Scientist: The target is a RelE/StbE family mRNA interferase toxin from a type II toxin-antitoxin system of the Patescibacteria group: MIVTTTRKFDKKFRKQSIQIKTAFKNRVEIFLKNSDDPILKIHRLSGKLRDLWSFNVTGDVRVVFDRSRREIAIFVDIGTHSELYS

The starting design is an antibody Fv: VH: QITLKESGPTLVKPTQTLTLTCTVSGFSLTDYSVNWIRQPPGKALEWLGVITFYDFTTYNAAFMSRLTITKDNSKNQVVLTMNNMDPVDTATYYCAREHTIGDSEPFDYWGQGTLVTVSS VL: DIQMTQSPSSLSASVGDRVTITCKASQDIGNDLAWYQQKPGKAPKLLIYDATNRYTGVPDRFSGSGYGTDFTFTISSLQPEDIATYFCQQLYDYPYTFGQGTKLEIK

Modelled complex:
């Protein structure tokens, strides 16, 4: 599994708290080992974000990613549920 | 004092693999992202890619098929590997640190650069 | 990719002159633009970030302006130590791209 990020993701990630950055590092380690781990609550998105997926960083903060290509995940956005889906 | 220094071979033959090491001091690679940039003689700078403080890489698509950036946080090293070198890849190679000021991440500290010549 | 077109490619000016260099982006990049100084044989130095803000320790004779697609870098009173190549960089999207540079010489 190769992970890459978009410029949008990187800009938003830098604005996250140290607590969110730390939680992200933990969740990414799990994601790389097993992207189907239940703690991630991974699921496909709907509406205008269809074809994208999310996993949880915390109870409210999520990463939005593209997995359309085999063995590549592209992290495209991060934020709270309301920031991402409103 | 914040420093970056590029090291590795200065002469590479066509088709060979280039490996350059950026050794950093005065900051942690767990706190700052590092970029690789090159400058062909008399030409504009070209961004090659970045390795982030959270250990992910993004590459310029023009180089993506033959470029790998890795790091070792404990050794304060970022490593550039570029396969299948060609004479057009002759350039000065720089590593640079991203800063977190303002709304963008400008490159506030650069290494001195290392000239890599690709010729028979 | 976002193209950065810089003008002029070279210029010659006298000590004390006001010098102006422009960069034009091929699309709207907001204020995601930096200016660098590169002296011969040396690594670039950051001068301006976010199009208008001077980086720490940069003399106040250096300034930047612009937003969107058209950007200007100004040296208000040229000094002998300002002999260098100057270039812009967009930081709006990957791949990051640079202007081709402006070589500044003192008459």
């Amino acid at each position: 599994m190769i992970v890459t990020t978009t410029r949008k993701f990187d800009k938003k990630f830098r604005k996250q708290s140290i607590q969110i950055k730390t939680a992200f590092k933990n969740r990414v380690e799990i994601f790389l080992k097993n992207s189907d781990d239940p703690i991630l609550k991974i699921h496909r998105l709907s509406g205008k974000l269809r074809d994208l997926w999310s996993f949880n960083v915390t109870g409210d903060v999520r990463v939005v990613f593209d997995r359309s290509r085999r063995e590549i995940a592209i992290f495209v956005d991060i934020g709270t549920h309301s920031e991402l889906y409103s | 004092q914040i420093t970056l220094k590029e090291s590795g071979p200065t002469l590479v033959k066509p088709t060979q693999t280039l490996t350059l090491t950026c050794t950093v001091s005065g900051f942690s690679l767990t706190d700052y992202s590092v970029n690789w940039i090159r400058q062909p003689p008399g030409k504009a700078l070209e961004w090659l890619g970045v390795i982030t403080f959270y250990d992910f890489t993004t590459y310029n698509a023009a180089f993506m098929s033959r470029l790998t950036i890795t790091k070792d946080n404990s050794k304060n090293q970022v490593v550039l590997t570029m396969n299948n070198m060609d004479p057009v890849d002759t350039a000065t190679y720089y590593c640079a640190r991203e800063h977190t000021i303002g709304d963008s991440e400008p490159f506030d500290y650069w290494g001195q650069g290392t000239l890599v010549t690709v010729s028979s | 990719d976002i193209q950065m077109t810089q003008s002029p490619s070279s210029l010659s000016a006298s000590v004390g002159d006001r010098v102006t260099i422009t960069c034009k982006a091929s699309q709207d990049i907001g204020n995601d633009l930096a200016w660098y100084q590169q002296k011969p044989g040396k690594a670039p130095k950051l001068l301006i970030y976010d199009a208008t803000n001077r980086y720490t320790g940069v003399p106040d004779r250096f300034s930047g302006s612009g937003y969107g697609t058209d950007f200007t870098f100004t040296i208000s009173s040229l000094q002998p130590e300002d002999i260098a190549t100057y270039f812009c960089q967009q930081l709006y999207d990957y791949p990051y791209t640079f202007g081709q540079g402006t070589k500044l010489e003192i008459k």

How does it sit?

Colleague: The structures and binding changes are computed from modelled interfaces, not measured. HC and LC mark the antibody's heavy and light chains, each numbered sequentially; unprefixed residues are the target's.

CDR-H2 covers a hydrophobic patch formed by strand residues V3, T5 and F75 and helical residues F13, F24 and V28. CDR-H3 and the LC meet a charged helix carrying R7, D10, K11 and R14.

Scientist: HC S104 in CDR-H3 grazes R7. What does HC S104G do?

Colleague: Computed binding is about the same, so the parent sequence, our best so far, stays. The glycine backbone hydrogen-bonds to R7, a gain perhaps offset by added flexibility.

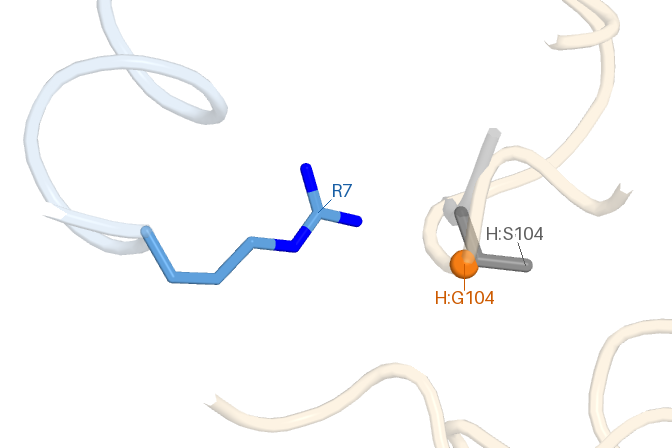
HC S104G beside R7, with the old side chain gray, the new orange and target residues blue. Only one of the repeated predictions is pictured each time, with dashes for its possible hydrogen bonds; the discussion ignores those that don't recur across predictions.

Scientist: And LC Y92H, where the CDR-L3 tyrosine also brushes R7?

Colleague: The candidate ranks about level. Histidine's contact is just as marginal.

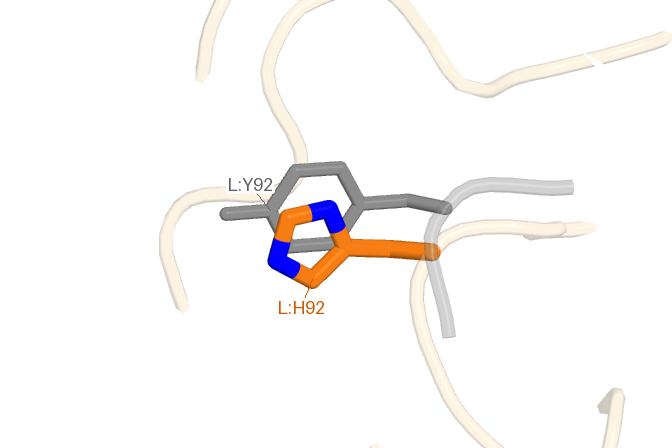
The site of LC Y92H.

Scientist: LC Y94 lies against T6 and R7 and hydrogen-bonds to D10. What about LC Y94H?

Colleague: Predicted affinity is far lower. No reliable bound arrangement emerges, but the smaller, more polar ring may cover that surface poorly.

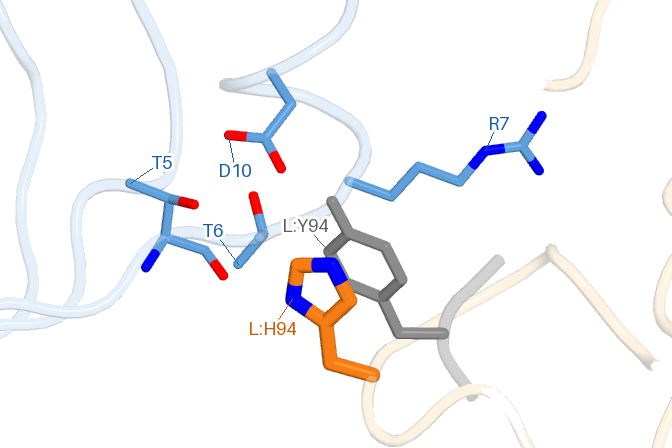
LC Y94H with T5, T6, R7 and D10.

Scientist: HC F56 in CDR-H2 nestles among V3, T5, F24, V28 and F75. How does HC F56R fare?

Colleague: It ranks far lower. Its placement is uncertain, though burying a charge in this hydrophobic patch would probably be costly.

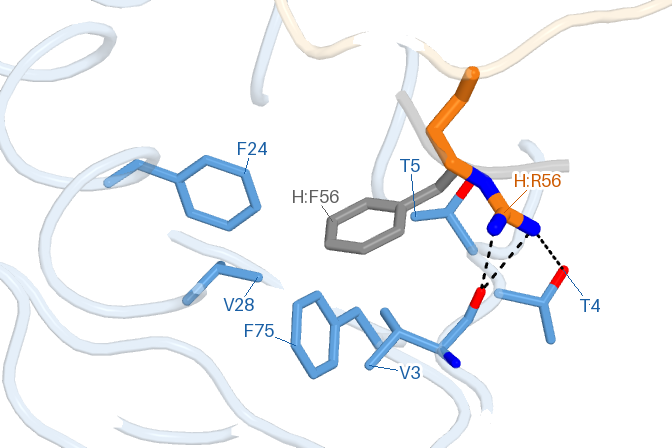
HC F56R with V3, T5, F24, V28 and F75.

Scientist: Back at the serine grazing R7, what does HC S104K do?

Colleague: Computed binding goes down. There is no dependable structure, so repulsion between lysine and R7 is only a plausible explanation.

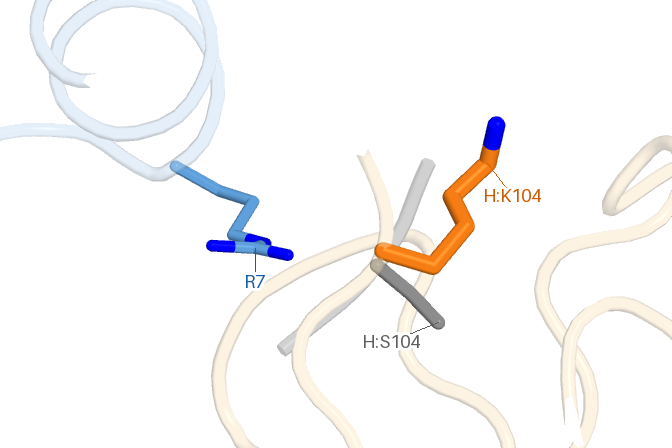
HC S104K beside R7.

Scientist: Its neighbor HC D103 lightly touches K11. What about HC D103W?

Colleague: That is predicted to destabilize the complex greatly, and the pose is unresolved. Trading an acid for a bulky ring may suit this basic surface badly.

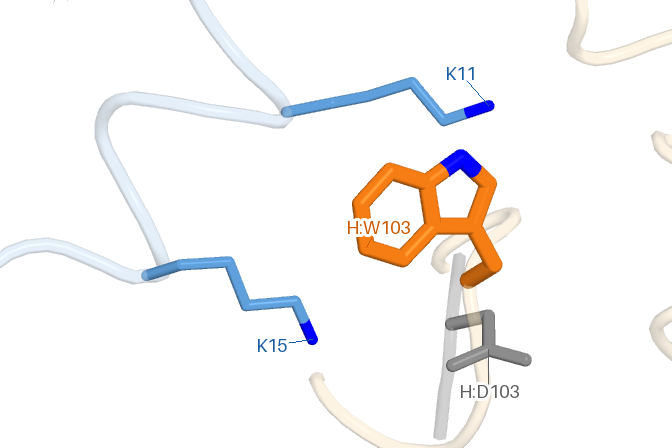
HC D103W with K11 and K15.

Scientist: HC F53 in CDR-H2 rests on F13 and K21. How does HC F53V compare?

Colleague: It ranks lower. Valine makes no lasting contact, probably for lack of reach, and HC Y54 loses its hydrogen bond to D10.

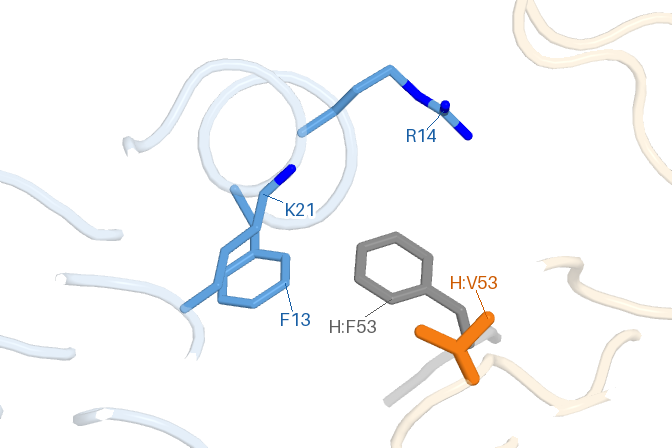
HC F53V with F13, R14 and K21.

Scientist: HC Y54 leans on F13 besides bonding to D10. What if HC Y54F removes its hydroxyl?

Colleague: Predicted affinity is higher, and this becomes the parent sequence. The ring fits against F9, D10 and F13, while HC F53 gains contact with R14 and the HC S104 backbone bonds to R7. Nonpolar packing seems worth more here than the hydroxyl's bond.

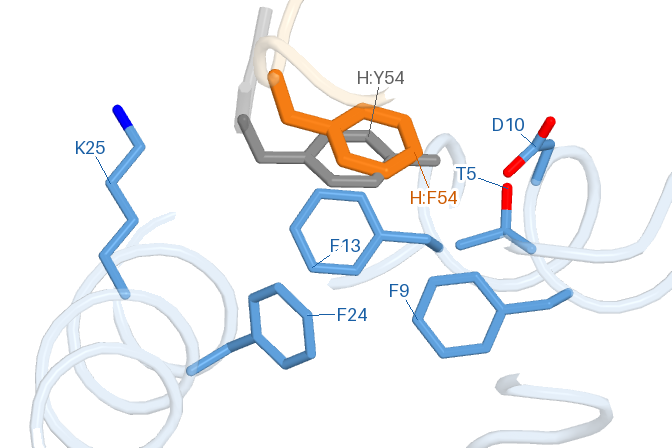
HC Y54F with F9, D10 and F13.

Scientist: HC H99 in CDR-H3 has no steady target contact. What happens with HC H99S?

Colleague: Computed binding goes up, and the replacement is kept. Serine makes no steady contact either, but neighboring HC E98 gains a salt bridge to R7. A smaller residue may let the loop settle differently.

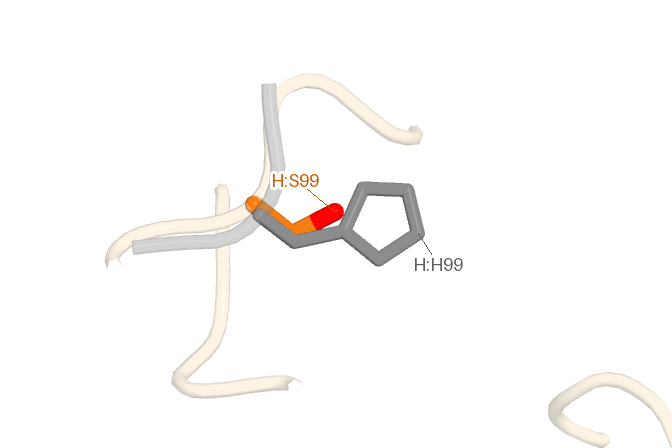
The site of HC H99S.

Scientist: HC E105 forms salt bridges with R7 and R14. And HC E105Y?

Colleague: It is predicted to impair binding. Tyrosine lies against K11 and R14, HC E98 pairs with R14, and HC T58 adds a hydrogen bond to T5. These apparently cannot make up for the lost acid.

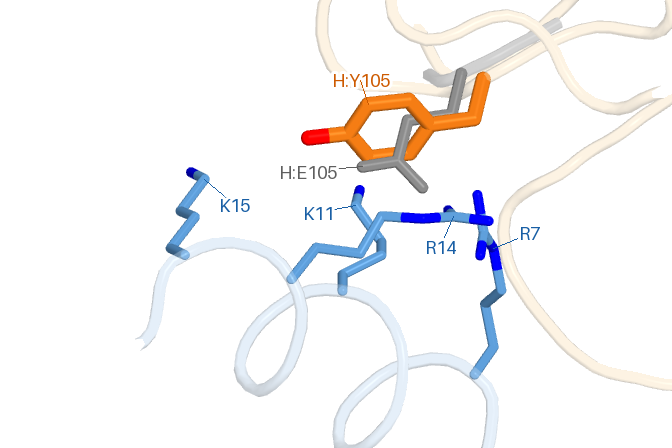
HC E105Y with R7, K11, R14 and K15.

Scientist: HC F56 now touches V3, T5, F24 and F75. What about HC F56I?

Colleague: Predicted affinity is essentially unchanged, so phenylalanine stays. Isoleucine contacts V3, T4 and T5, while HC F54 picks up F24, possibly compensating.

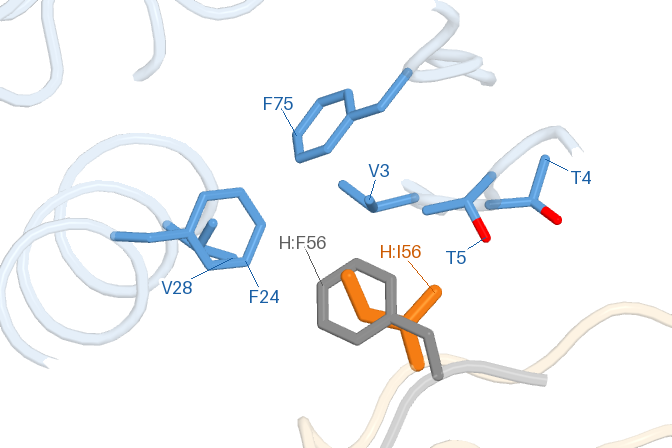
HC F56I with V3, T4, T5 and F24.

Scientist: And HC F56W, in that same patch?

Colleague: Computed binding goes down sharply. Tryptophan covers the patch, including V28, and HC E98 gains a salt bridge to R14. However, HC T57 loses its backbone hydrogen bond to T4, and HC T58 its bonds to T4 and the T5 backbone. The larger ring probably pries the loop off the strand.

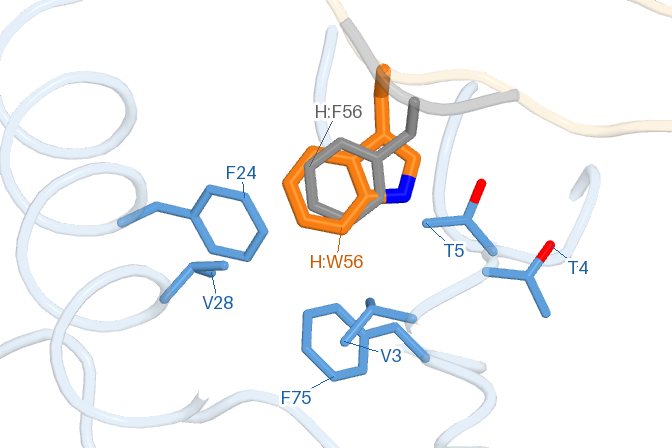
HC F56W with V3, T4, T5, F24, V28 and F75.

Scientist: LC Y96 in CDR-L3 presses against R7 and hydrogen-bonds to it. What does LC Y96L do?

Colleague: It is predicted to stabilize the complex and joins the parent sequence. Leucine keeps the packing without the bond. HC E105 swaps its R7 salt bridge for a backbone hydrogen bond, and the LC L91 backbone gains one to K11. The smaller side chain may let both loops fit the helix better.

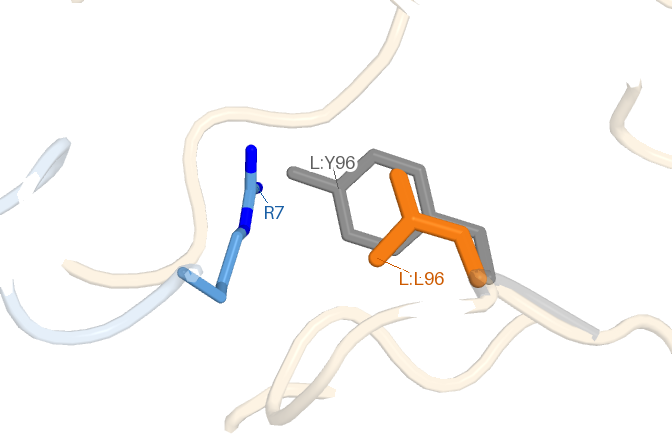
LC Y96L beside R7.

Scientist: HC Y32 in CDR-H1 makes no persistent contact. How does HC Y32E rank?

Colleague: About the same, so it is not kept. Glutamate forms a salt bridge with R14, and LC Y94 gains packing against D10. The cost of shedding water may cancel the attraction.

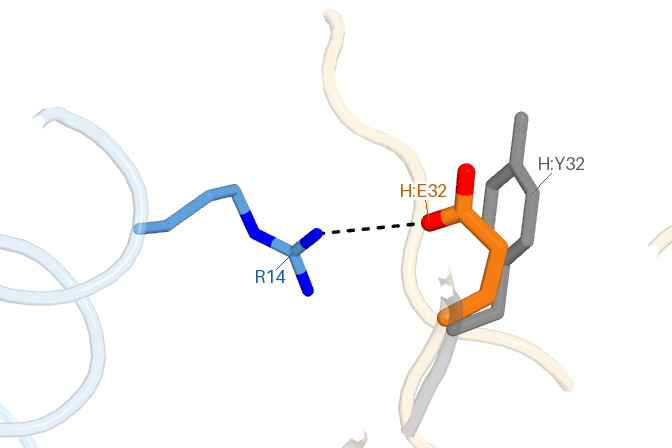
HC Y32E beside R14.

Scientist: What about LC Y94F, at the tyrosine touching T6 and R7 and bonding to D10?

Colleague: Computed binding holds steady, and tyrosine stays. Phenylalanine preserves the packing without the D10 bond. Taken with histidine's result, this suggests the six-membered ring matters more than the hydroxyl.

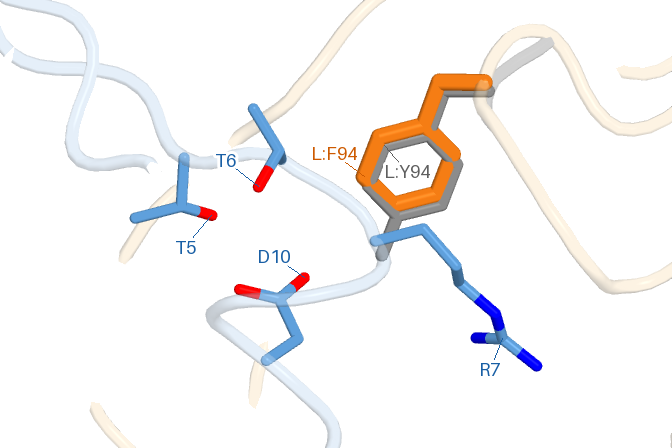
LC Y94F with T5, T6, R7 and D10.

Scientist: HC S33 in CDR-H1 just reaches R14. What follows from HC S33Q?

Colleague: Predicted affinity is lower. Glutamine only skims D10 and R14, HC D31 loses its backbone bond to R14, and HC F54 shifts from F9 and D10 toward F24 and K25. The longer side chain may crowd its neighbors.

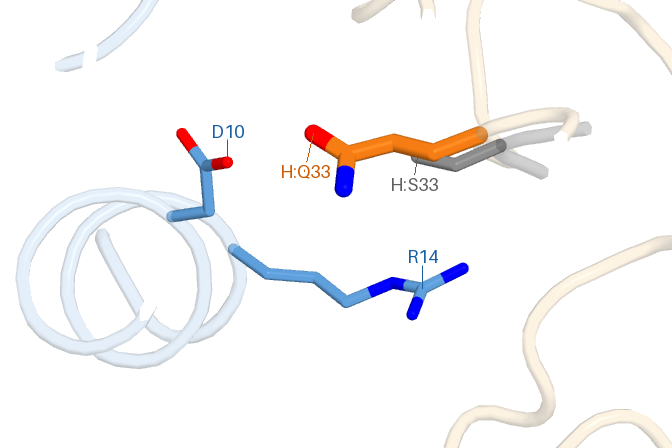
HC S33Q with D10 and R14.

Scientist: In this parent sequence, HC F56 contacts V3, T5, F24, V28 and F75. What about HC F56L?

Colleague: The candidate ranks about level and is not carried forward. Leucine retains all but V28. HC T57 and HC T58 lose their bonds to T4, perhaps balanced by new T5 contacts from HC T58 and LC Y94.

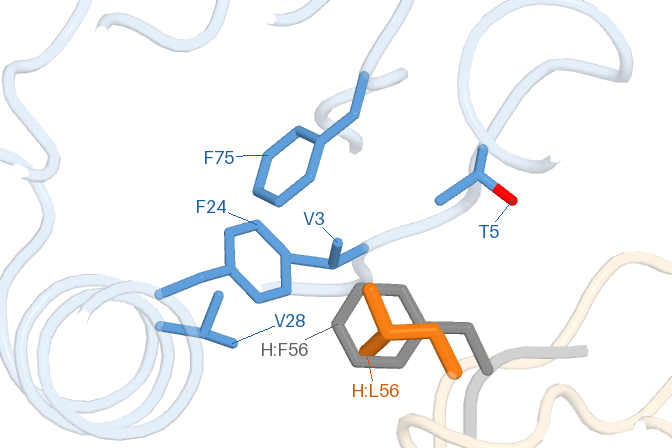
HC F56L with V3, T5, F24, V28 and F75.

Scientist: HC F53 now lies against F13, R14 and K21. How does HC F53D fare?

Colleague: It is predicted to impair binding. Aspartate and HC E98 form salt bridges with R14, and HC S33 hydrogen-bonds to it. Those gains apparently do not replace the ring's packing and the lost contact between HC T100 and R14.

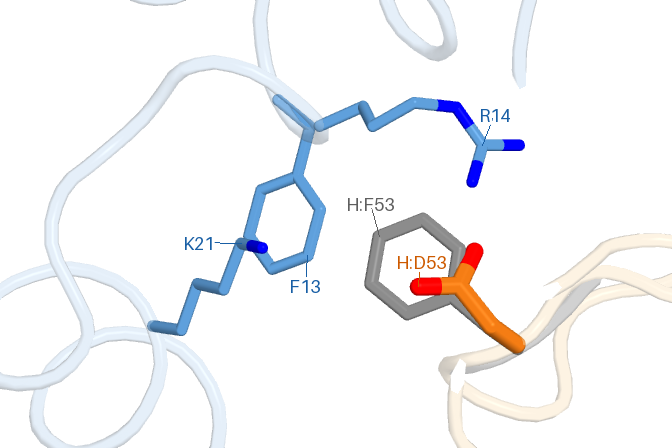
HC F53D with F13, R14 and K21.

Scientist: Which candidate ranks highest overall?

Colleague: The one combining HC Y54F, HC H99S and LC Y96L, which ranks far higher than the start and has a confidently predicted interface: VH: QITLKESGPTLVKPTQTLTLTCTVSGFSLTDYSVNWIRQPPGKALEWLGVITFFDFTTYNAAFMSRLTITKDNSKNQVVLTMNNMDPVDTATYYCARESTIGDSEPFDYWGQGTLVTVSS VL: DIQMTQSPSSLSASVGDRVTITCKASQDIGNDLAWYQQKPGKAPKLLIYDATNRYTGVPDRFSGSGYGTDFTFTISSLQPEDIATYFCQQLYDYPLTFGQGTKLEIK

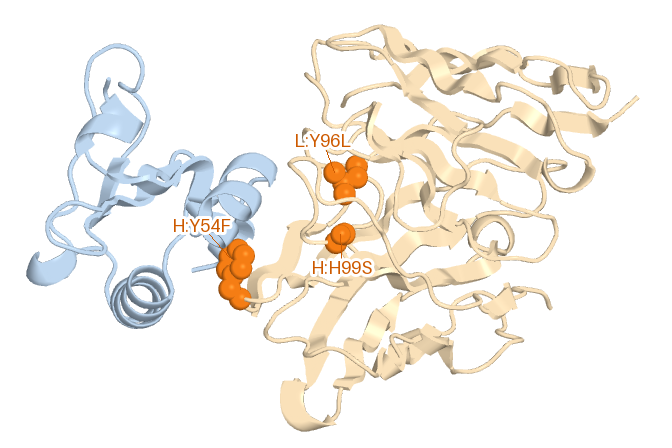
The whole final complex, with the target pale blue, the binder pale orange and side chains that differ from the start as orange spheres.

Scientist: So what does this target want from a binder?

Colleague: The predictions favor nonpolar side chains on its hydrophobic patch: phenylalanine at HC 53 and HC 54, and phenylalanine, leucine or isoleucine at HC 56. Alongside, HC T57 and HC T58 hydrogen-bond to the strand at T4 and T5.

Around the charged helix, they favor acids, with HC E98 facing R7, HC D103 facing K15, HC E105 facing R14 and LC D32 facing K11. They also favor tyrosine or phenylalanine at LC 94, leucine at LC 96, and serine at HC 99, which seems to act indirectly.

They disfavor arginine or tryptophan at HC 56, valine or aspartate at HC 53, histidine at LC 94, lysine at HC 104, glutamine at HC 33, and aromatic replacements for HC D103 or HC E105. An extra salt bridge or hydrogen bond does not reliably raise predicted affinity, especially when it costs hydrophobic packing.